Side-chain swaps in a minibinder against Vibrio dihydrofolate reductase

A helical methionine stands out at this site on Vibrio dihydrofolate reductase, a greasy side chain flanked in sequence by two acidic ones. The enzyme is the target of a 78-residue minibinder. All structures and binding effects here, however plausible, are computed predictions rather than measurements.

Target sequence: MITLIACVSKNLAIGKGNDLLFSFSEDMEFFKTNTMRKPVIMGARTARSLPNSAPLKNRHNFVLCSEKDESFFSEKGFVTVCGIASIPDAITKVYRDNNFKELLVIGGGMIYKESISIADRLLVTVVDVVVEDADTFFPIIDAEKWVLSWSTSGKNEKLTFSEYLKK

Starting binder: DNMTEEEIVEALLSLSIQDGDALLQGKYQRQLRRIPTFDKEKFFKLLDKHQDEIDPMHILFAKKHFETKDPALIDGDD

Predicted starting complex, target first:
């Protein structure tokens, strides 16, 4: 199962510049719970945005990168995925070749945009705010392709947690 | 015994490393804000000193909390 997990504004904003938009403890707990001890895959821009470009603890970290960045990320402890031009094909290859039960796509915006078509599940946290000056967005969740499985308000009333399943 | 600000911050950080996710808890962030001489740049340097022991997502979360000016984008003080 390929799962996209993201925290978005009401207008689907996820980032500005090279930075994440949000810092909500309940969302970070949701992210941890759903990714802990699982394989995660991210773009190079996302991996570089992590402090010291370090992989997430207690997860199997994959990064989509160019061949020239391979040694940099490999030395940081990522499993590098290079030489595949198509992002959906690269993610599918990682998922298939490792026989993973679940692979979590954790961003950024280009990775979400290119991988939503092959995803089976979306875990989306919506923050009750509009961010008009964002430059990075989560793709539109097409109601003809995706069914809302469940949705719940967080303890923090700004947050709504939702699962979408592919029709 | 009177602990220095730095010793209090290091004790909270050490507990956060042991518990695995204490930096995610708003109560620790509120405790840090209550230190009258709290210096976020010293706190960020302490996080960086322990970066091999702390999940980088937790470091990013903690730094973002103290750097963000728009309260709509972070945990409140409730």
């Amino acid at each position: 199962m390929i799962t996209l997990i993201a925290c978005v504004s009401k207008n689907l904003a996820i980032g500005k510049g090279n930075d994440l938009l949000f810092s909500f403890s309940e969302d970070m707990e949701f992210f941890k719970t759903n990714t802990m001890r699982k394989p995660v895959i991210m773009g190079a821009r996302t991996a570089r945005s992590l402090p010291n470009s370090a992989p997430l603890k207690n997860r199997h970290n994959f990064v989509l990168c160019s061949e020239k960045d391979e040694s940099f990320f490999s030395e940081k402890g990522f499993v590098t995925v290079c030489g595949i031009a198509s992002i959906p094909d690269a993610i599918t290859k990682v998922y298939r070749d490792n026989n993973f039960k679940e692979l979590l796509v954790i961003g950024g915006g280009m990775i979400y945009k290119e991988s939503i078509s092959i995803a089976d599940r979306l875990l989306v946290t919506v923050v009750d705010v509009v961010v008009e000056d964002a430059d990075t967005f989560f793709p539109i969740i097409d109601a003809e392709k995706w069914v809302l499985s469940w949705s719940t308000s967080g303890k923090n009333e700004k947050l709504t947690f939702s699962e979408y399943l592919k029709k | 015994d009177n602990m220095t600000e730095e010793e209090i911050v290091e004790a909270l950080l050490s507990l956060s490393i042991q518990d695995g996710d204490a930096l995610l808890q708003g109560k620790y962030q509120r405790q840090l804000r209550r230190i009258p001489t709290f210096d976020k740049e010293k706190f960020f340097k302490l996080l960086d000193k322990h970066q091999d022991e702390i999940d980088p997502m937790h470091i990013l979360f903690a730094k973002k909390h103290f750097e963000t000016k728009d309260p709509a984008l972070i945990d409140g003080d409730d």

Every swap is in the binder. Each variant is made from, and compared with, the best design so far, called the template.

1. Q: Binder Pro56, on helix 4, nestles against target Pro51, Ala54, Pro55 and Leu56, while loop residue Ile74 grazes target Ser23, Phe24 and Lys158. What does Pro56Val/Ile74Val do? A: The pair is predicted to be deleterious, and the template stays. No reliable binding mode emerges. Pro56 had more packing to lose and is the likelier cause, though the swaps are not separated.

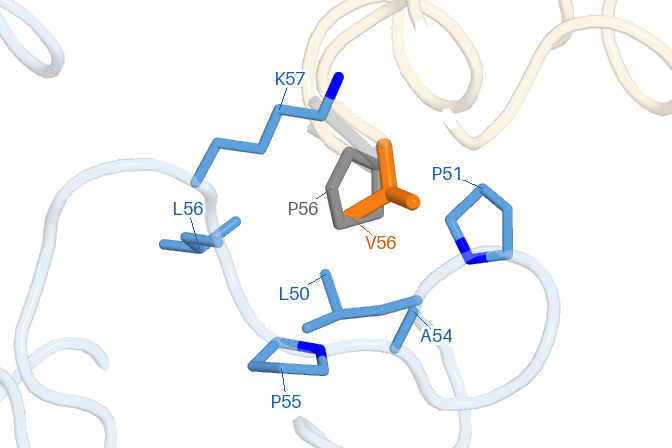
Pro56Val beside target Pro51, Ala54, Pro55 and Leu56, with the old side chain gray, the new one orange and target residues blue. Each close-up shows one of several predicted models, with close polar atoms joined by dashes; the discussion ignores those that don't recur across predictions.

2. Q: Leu23, on binder helix 2, has no lasting contact with the target. How does Leu23Ser fare? A: It is predicted to improve binding greatly and becomes the template. Ser23 only brushes target Ser25, but its neighbours rearrange. Binder Asp19 takes over from Asp21 the salt bridge to target Lys32, the Gly20 backbone hydrogen-bonds to that lysine, and Ala22 meets target Ser25 as Leu24 leaves target Met28. The smaller residue probably lets this segment settle differently.

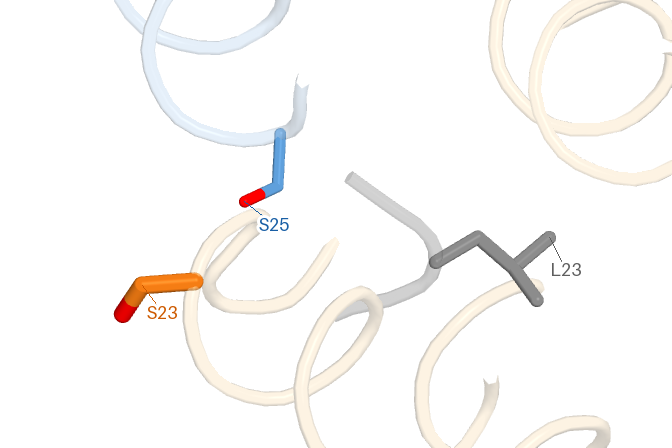
Leu23Ser near target Ser25, with the old binder laid onto the new pose.

3. Q: Asp52, on binder helix 3, hydrogen-bonds through its backbone to target Lys57. Does Asp52Glu matter? A: It is predicted to be neutral and is not kept. The bond persists, and binder Asp75 adds packing on target Ser25. A backbone contact presumably cares little about side-chain length.

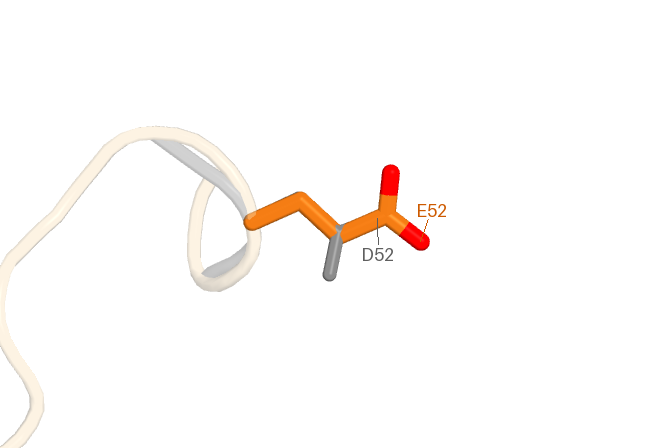
Asp52Glu, with no target residue close enough to be drawn.

4. Q: Binder Pro56 rests on the target's Pro51 loop, and Met57 lies against target Met28, Phe31 and Leu56. What follows from Pro56Met/Met57Trp? A: The variant is far inferior by the score, and the model cannot place it with confidence. Both replacements are hydrophobic but larger, so crowding is a plausible cause, with neither singled out.

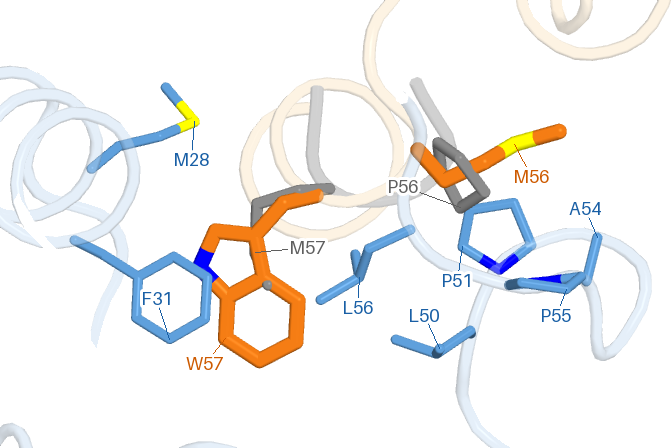
Pro56Met/Met57Trp among target Met28, Phe31, Pro51 and Leu56.

5. Q: Binder Ile54, in a loop, makes glancing contact with target Lys57, and Met57 covers the patch around target Phe31. What about Ile54Leu/Met57Ala? A: Binding is predicted to be severely impaired, with no trustworthy pose. Alanine would leave the hydrophobic patch largely uncovered, although a contribution from Leu54 cannot be excluded.

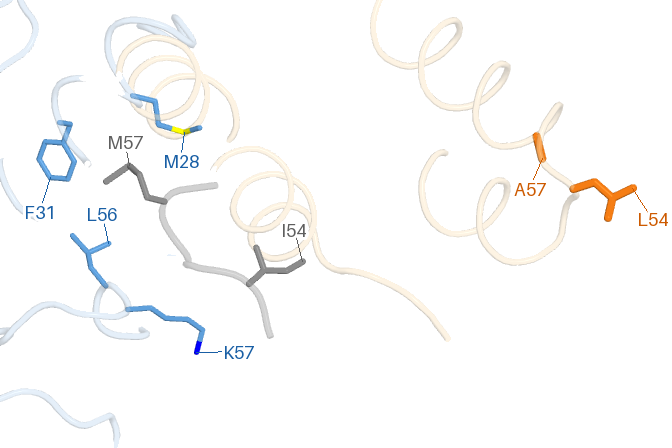
Ile54Leu/Met57Ala near target Met28, Phe31, Leu56 and Lys57, with the variant laid onto the earlier pose.

6. Q: Gln25, on binder helix 2, just reaches target Met28. What is the effect of Gln25Pro? A: The swap is predicted to be strongly deleterious. Pro25 makes no stable contact, and binder Asp19 and Gly20 lose their bonds to target Lys32. Proline lacks the amide hydrogen a helix uses, so it may distort the segment that presents them.

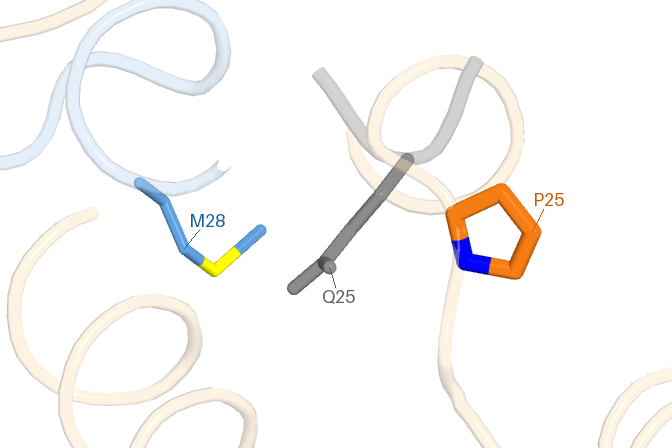
Gln25Pro beside target Met28.

7. Q: Binder Ile35 lies in a loop with no regular target contact, and His65, on helix 4, skims target Ser23. How does Ile35Arg/His65Phe compare? A: It is superior by the score, and both swaps enter the template. Arg35 still has no steady partner, and Phe65 only skims target Ser23. The contacts do not explain the gain or show which swap supplies it.

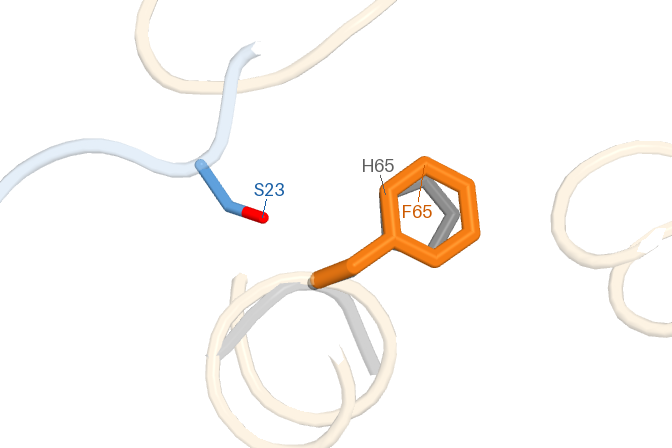
His65Phe beside target Ser23.

8. Q: Ala22, on binder helix 2, sits against target Ser25, Met28 and Glu29, while Phe65 lightly touches target Ser23. What does Ala22Gln/Phe65Ser bring? A: It is predicted to impair binding and is dropped. Gln22 keeps target Met28 and Glu29 but loses Ser25, Ser65 remains marginal, and binder Lys64 stops packing on target Leu20. Glutamine may fit poorly in alanine's space, or the ring at 65 may have supported helix 4.

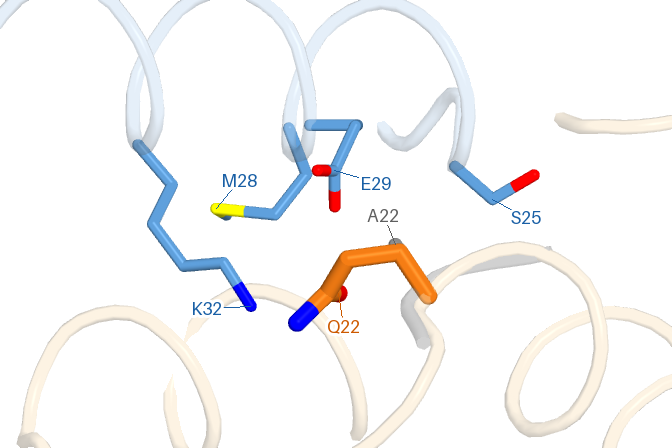
Ala22Gln among target Ser25, Met28, Glu29 and Lys32.

9. Q: Binder Phe61, on helix 4, contacts target Ser23 and Met28, with a backbone hydrogen bond to Ser23. Loop residue Asp75 lies on target Phe24 and hydrogen-bonds to target Ser23 and Ser25. What happens with Phe61Ile/Asp75Ile? A: A large loss of binding is predicted, and the pose becomes uncertain. Isoleucine offers neither a ring's broad face nor aspartate's hydrogen-bonding oxygens, and either loss could be responsible.

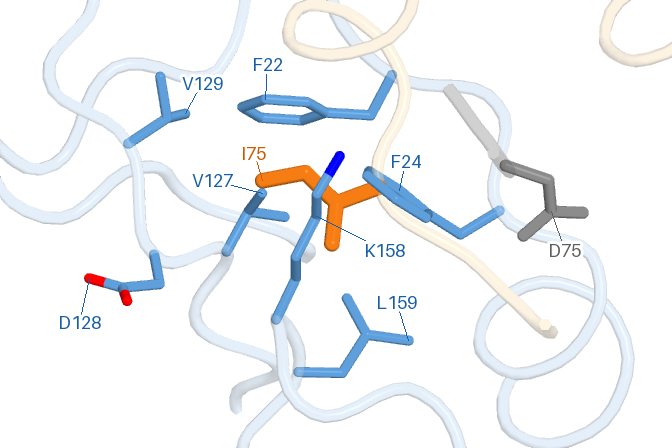
Asp75Ile near target Phe22, Phe24, Val127 and Lys158, with the variant laid onto the earlier pose.

10. Q: His58, on binder helix 4, leans on target Met28. Where does His58Asn leave the design? A: It is about level by the score, so histidine stays. Asn58 trades that packing for a hydrogen bond to target Lys32, while binder Asp19 and Gly20 lose their backbone bonds to the lysine. Gains and losses appear to cancel.

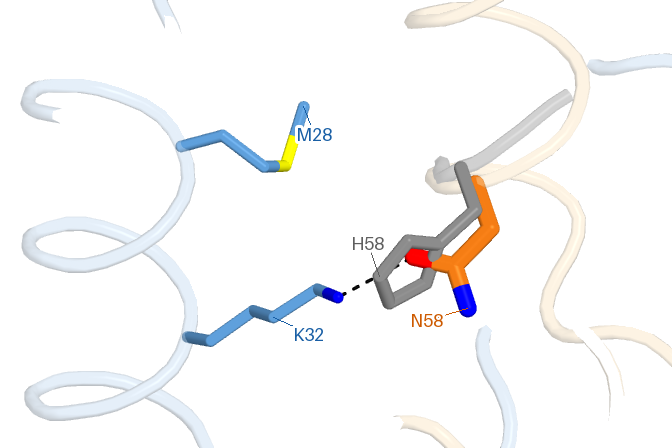
His58Asn near target Met28 and Lys32.

11. Q: Glu53, on binder helix 3, barely reaches target Lys57, whereas Asp75 engages target Ser23, Phe24 and Ser25. What comes of Glu53Ser/Asp75Ala? A: The pair is predicted to be highly deleterious. Ser53 stays peripheral, but Ala75 loses the hydrogen bonds and only grazes target Phe24 and Asn156. Binder Pro71 also releases target Lys158, and Lys64 loses packing on target Leu20. Aspartate probably anchors the binder's tail, though its swap is not tested alone.

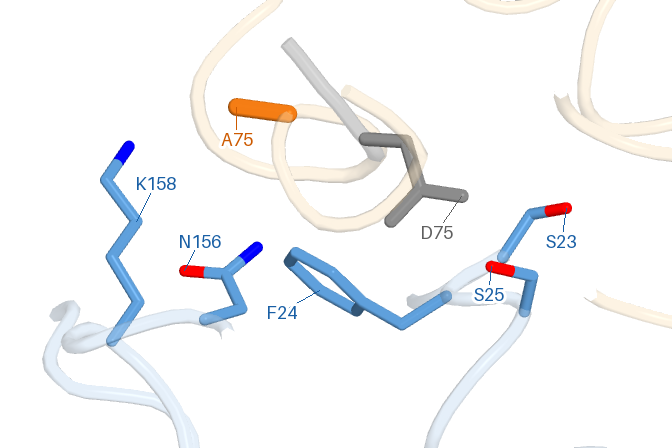
Asp75Ala near target Ser23, Phe24, Ser25, Asn156 and Lys158.

12. Q: Binder Gln25 has only its light touch on target Met28. How does the similarly sized Gln25Glu perform? A: It is predicted to impair binding sharply. Glu25 packs on target Met28, but binder Asp19 moves from target Lys32 to Met36 and a salt bridge with Arg37, and Ala22 leaves target Ser25. Extra negative charge may unsettle an already acidic segment. As with proline here, the loss accompanies a broken link to target Lys32.

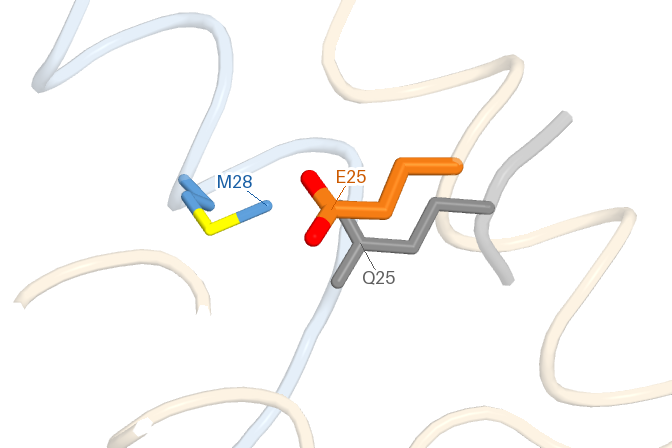
Gln25Glu beside target Met28.

13. Q: In this template, binder Met57 packs against target Phe31 and Leu56. What does Met57Arg do? A: The variant is far inferior by the score and has no dependable pose. Arginine is long and flexible like methionine, but its charged tip probably suits these hydrophobic partners poorly, especially with target Lys32 and Arg59 nearby.

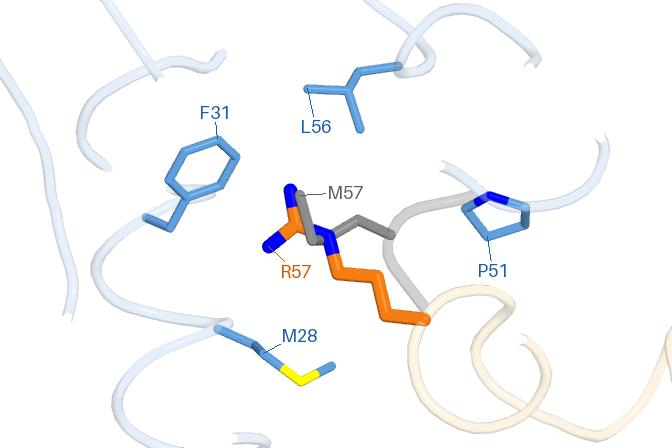
Met57Arg among target Met28, Phe31, Pro51 and Leu56.

14. Q: Binder Phe61 spans target Ser23 and Met28 and bonds to Ser23 through its backbone. What is the result of Phe61Pro? A: It is predicted to be very deleterious. The bond and the contact with target Met28 survive, but packing on Ser23 goes. Binder Leu60 gains target Leu50, while Asp55 loses its hydrogen bond to the backbone of target Lys57. Losing the ring and straining helix 4 could both contribute.

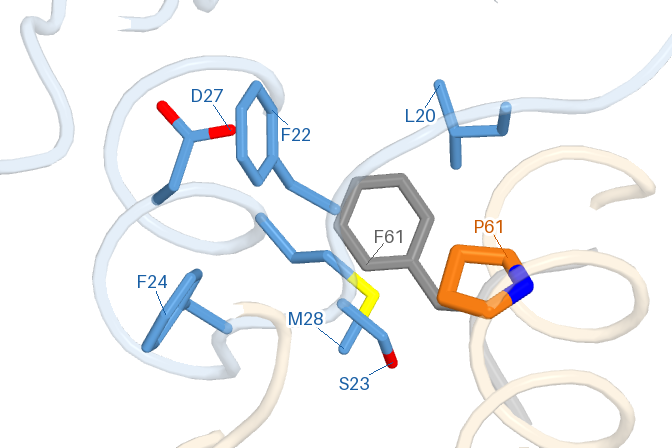
Phe61Pro near target Leu20, Ser23, Phe24 and Met28.

15. Q: Leu73, in the binder's tail loop, rests on target Phe22 and pairs backbone to backbone with target Ser23. How does Leu73Phe turn out? A: The predicted effect is neutral, and leucine remains. Phe73 keeps both contacts and adds target Val131. Binder Phe61 gains target Leu20, while Ala22 loses target Ser25. There seems to be room for a larger hydrophobic group, but little reward.

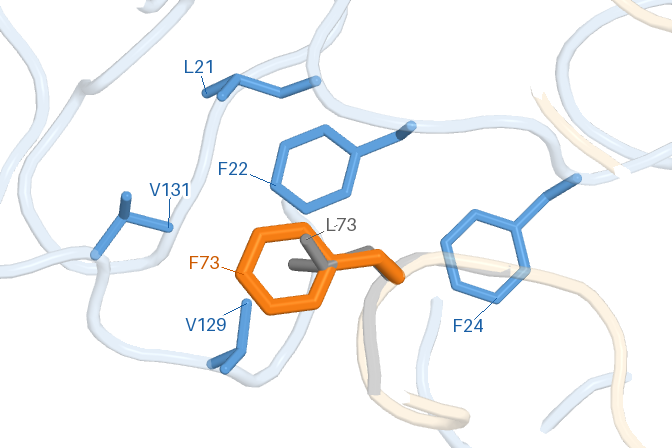
Leu73Phe near target Phe22, Phe24, Val129 and Val131.

16. Q: Binder Pro71, in the same loop, makes a backbone hydrogen bond to target Lys158. What does Pro71Asn change? A: Predicted binding falls steeply, and no convincing pose is found. Asparagine could make the same backbone bond, so proline's value may lie in its rigidity, which would hold the tail in shape.

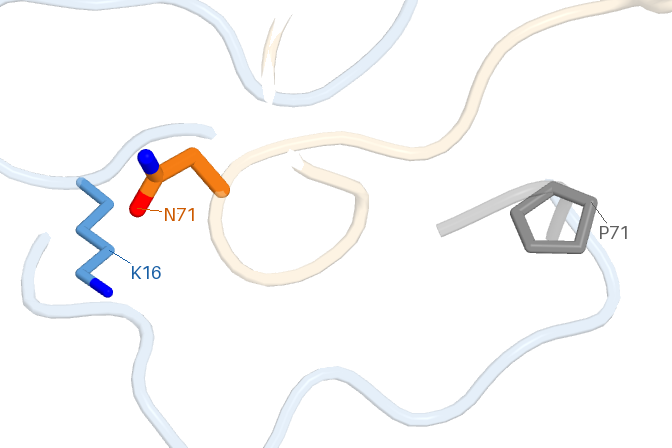
Pro71Asn near target Lys16, with the variant laid onto the earlier pose.

17. Q: Binder Met57 contacts target Phe31 and Leu56, and Ile74 brushes target Ser23, Phe24 and Lys158. What is the verdict on Met57Ile/Ile74Val? A: The pair is predicted to be beneficial and becomes the template. Ile57 packs on target Met28, Phe31 and Lys32, while Val74 stays marginal. Binder His58 gains a hydrogen bond to target Lys32 as Asp19 loses its backbone bond there. A compact, branched hydrophobic group may fit this patch better, although the credit cannot be divided. Val74's presence here also strengthens the suspicion of Val56 in variant 1.

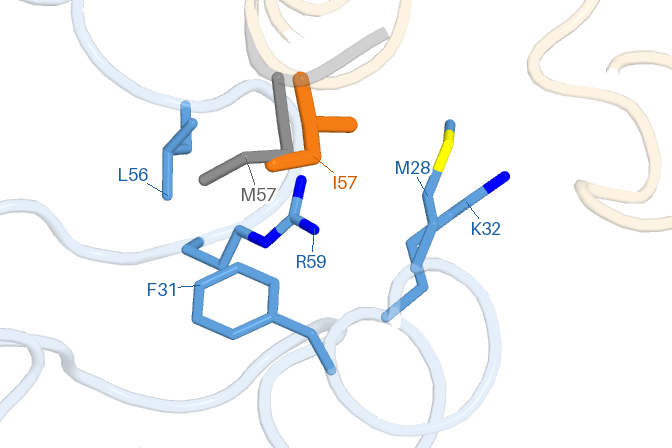
Met57Ile among target Met28, Phe31, Lys32, Leu56 and Arg59.

18. Q: Binder Ala22 touches target Met28 and Glu29, with a backbone bond to Glu29, and Pro56 fits against target Pro51, Ala54, Pro55 and Leu56. What does Ala22Gln/Pro56Asn yield? A: It is far inferior by the score and is discarded. Gln22 leaves target Met28 and bonds to Lys32, as does the backbone of binder Leu15, while Asp19 and Gly20 let go of that lysine. Asn56 keeps target Pro51 and Leu56 and bonds to the backbones of Ala54, Pro55 and Lys57. The new hydrogen bonds apparently cannot repay the lost packing and salt bridge, and either swap may be at fault.

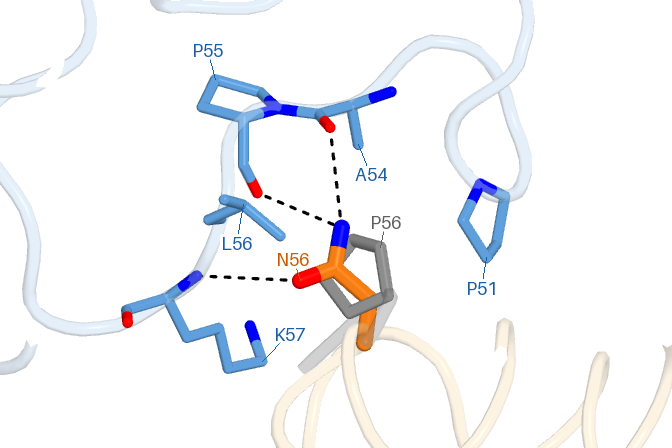
Pro56Asn beside target Pro51, Ala54, Pro55, Leu56 and Lys57.

The best design overall is variant 17, which carries Leu23Ser/Ile35Arg/Met57Ile/His65Phe/Ile74Val. It is far superior to the start by the score, and its interface is predicted with confidence.

Final binder: DNMTEEEIVEALLSLSIQDGDASLQGKYQRQLRRRPTFDKEKFFKLLDKHQDEIDPIHILFAKKFFETKDPALVDGDD

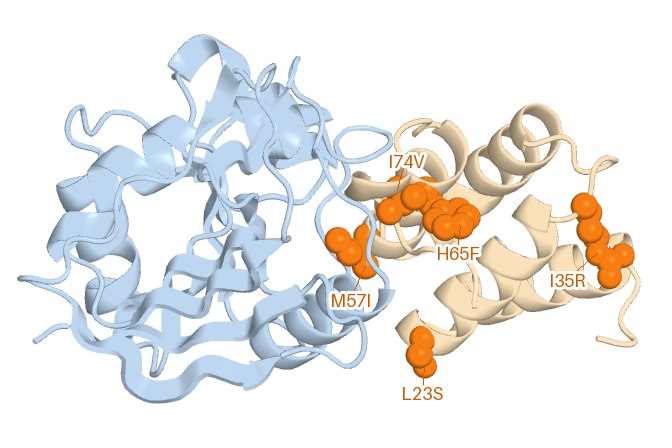
The final complex, with the target pale blue, the binder pale orange and side chains that differ from the start as orange spheres.

The predictions favor a hydrophobic centre on binder helix 4: proline at 56 against the target's Pro51 loop, a medium nonpolar residue such as isoleucine at 57 on target Met28 and Phe31, and phenylalanine at 61 across target Ser23 and Met28. Binder Ile59, Leu60 and Lys64 extend this face and Asp55 forms a salt bridge with target Arg59, though none of these four is varied.

On the flanks, the predictions favor small residues at binder 22 and 23 and glutamine at 25, with Asp19 and Gly20 holding target Lys32. In the tail they favor proline at 71, leucine or phenylalanine at 73 on target Phe22, and aspartate at 75 bonding to target Ser23 and Ser25. Arg35 and Phe65 help as a pair, for unclear reasons, while 52 and 58 each tolerate the polar substitute tried.

They disfavor arginine at binder 57, proline at 25 or 61, glutamate at 25 and asparagine at 71. On the weaker evidence of paired swaps, a design should also avoid replacing Pro56 or Asp75, enlarging Ala22, or making residue 57 very small or very bulky.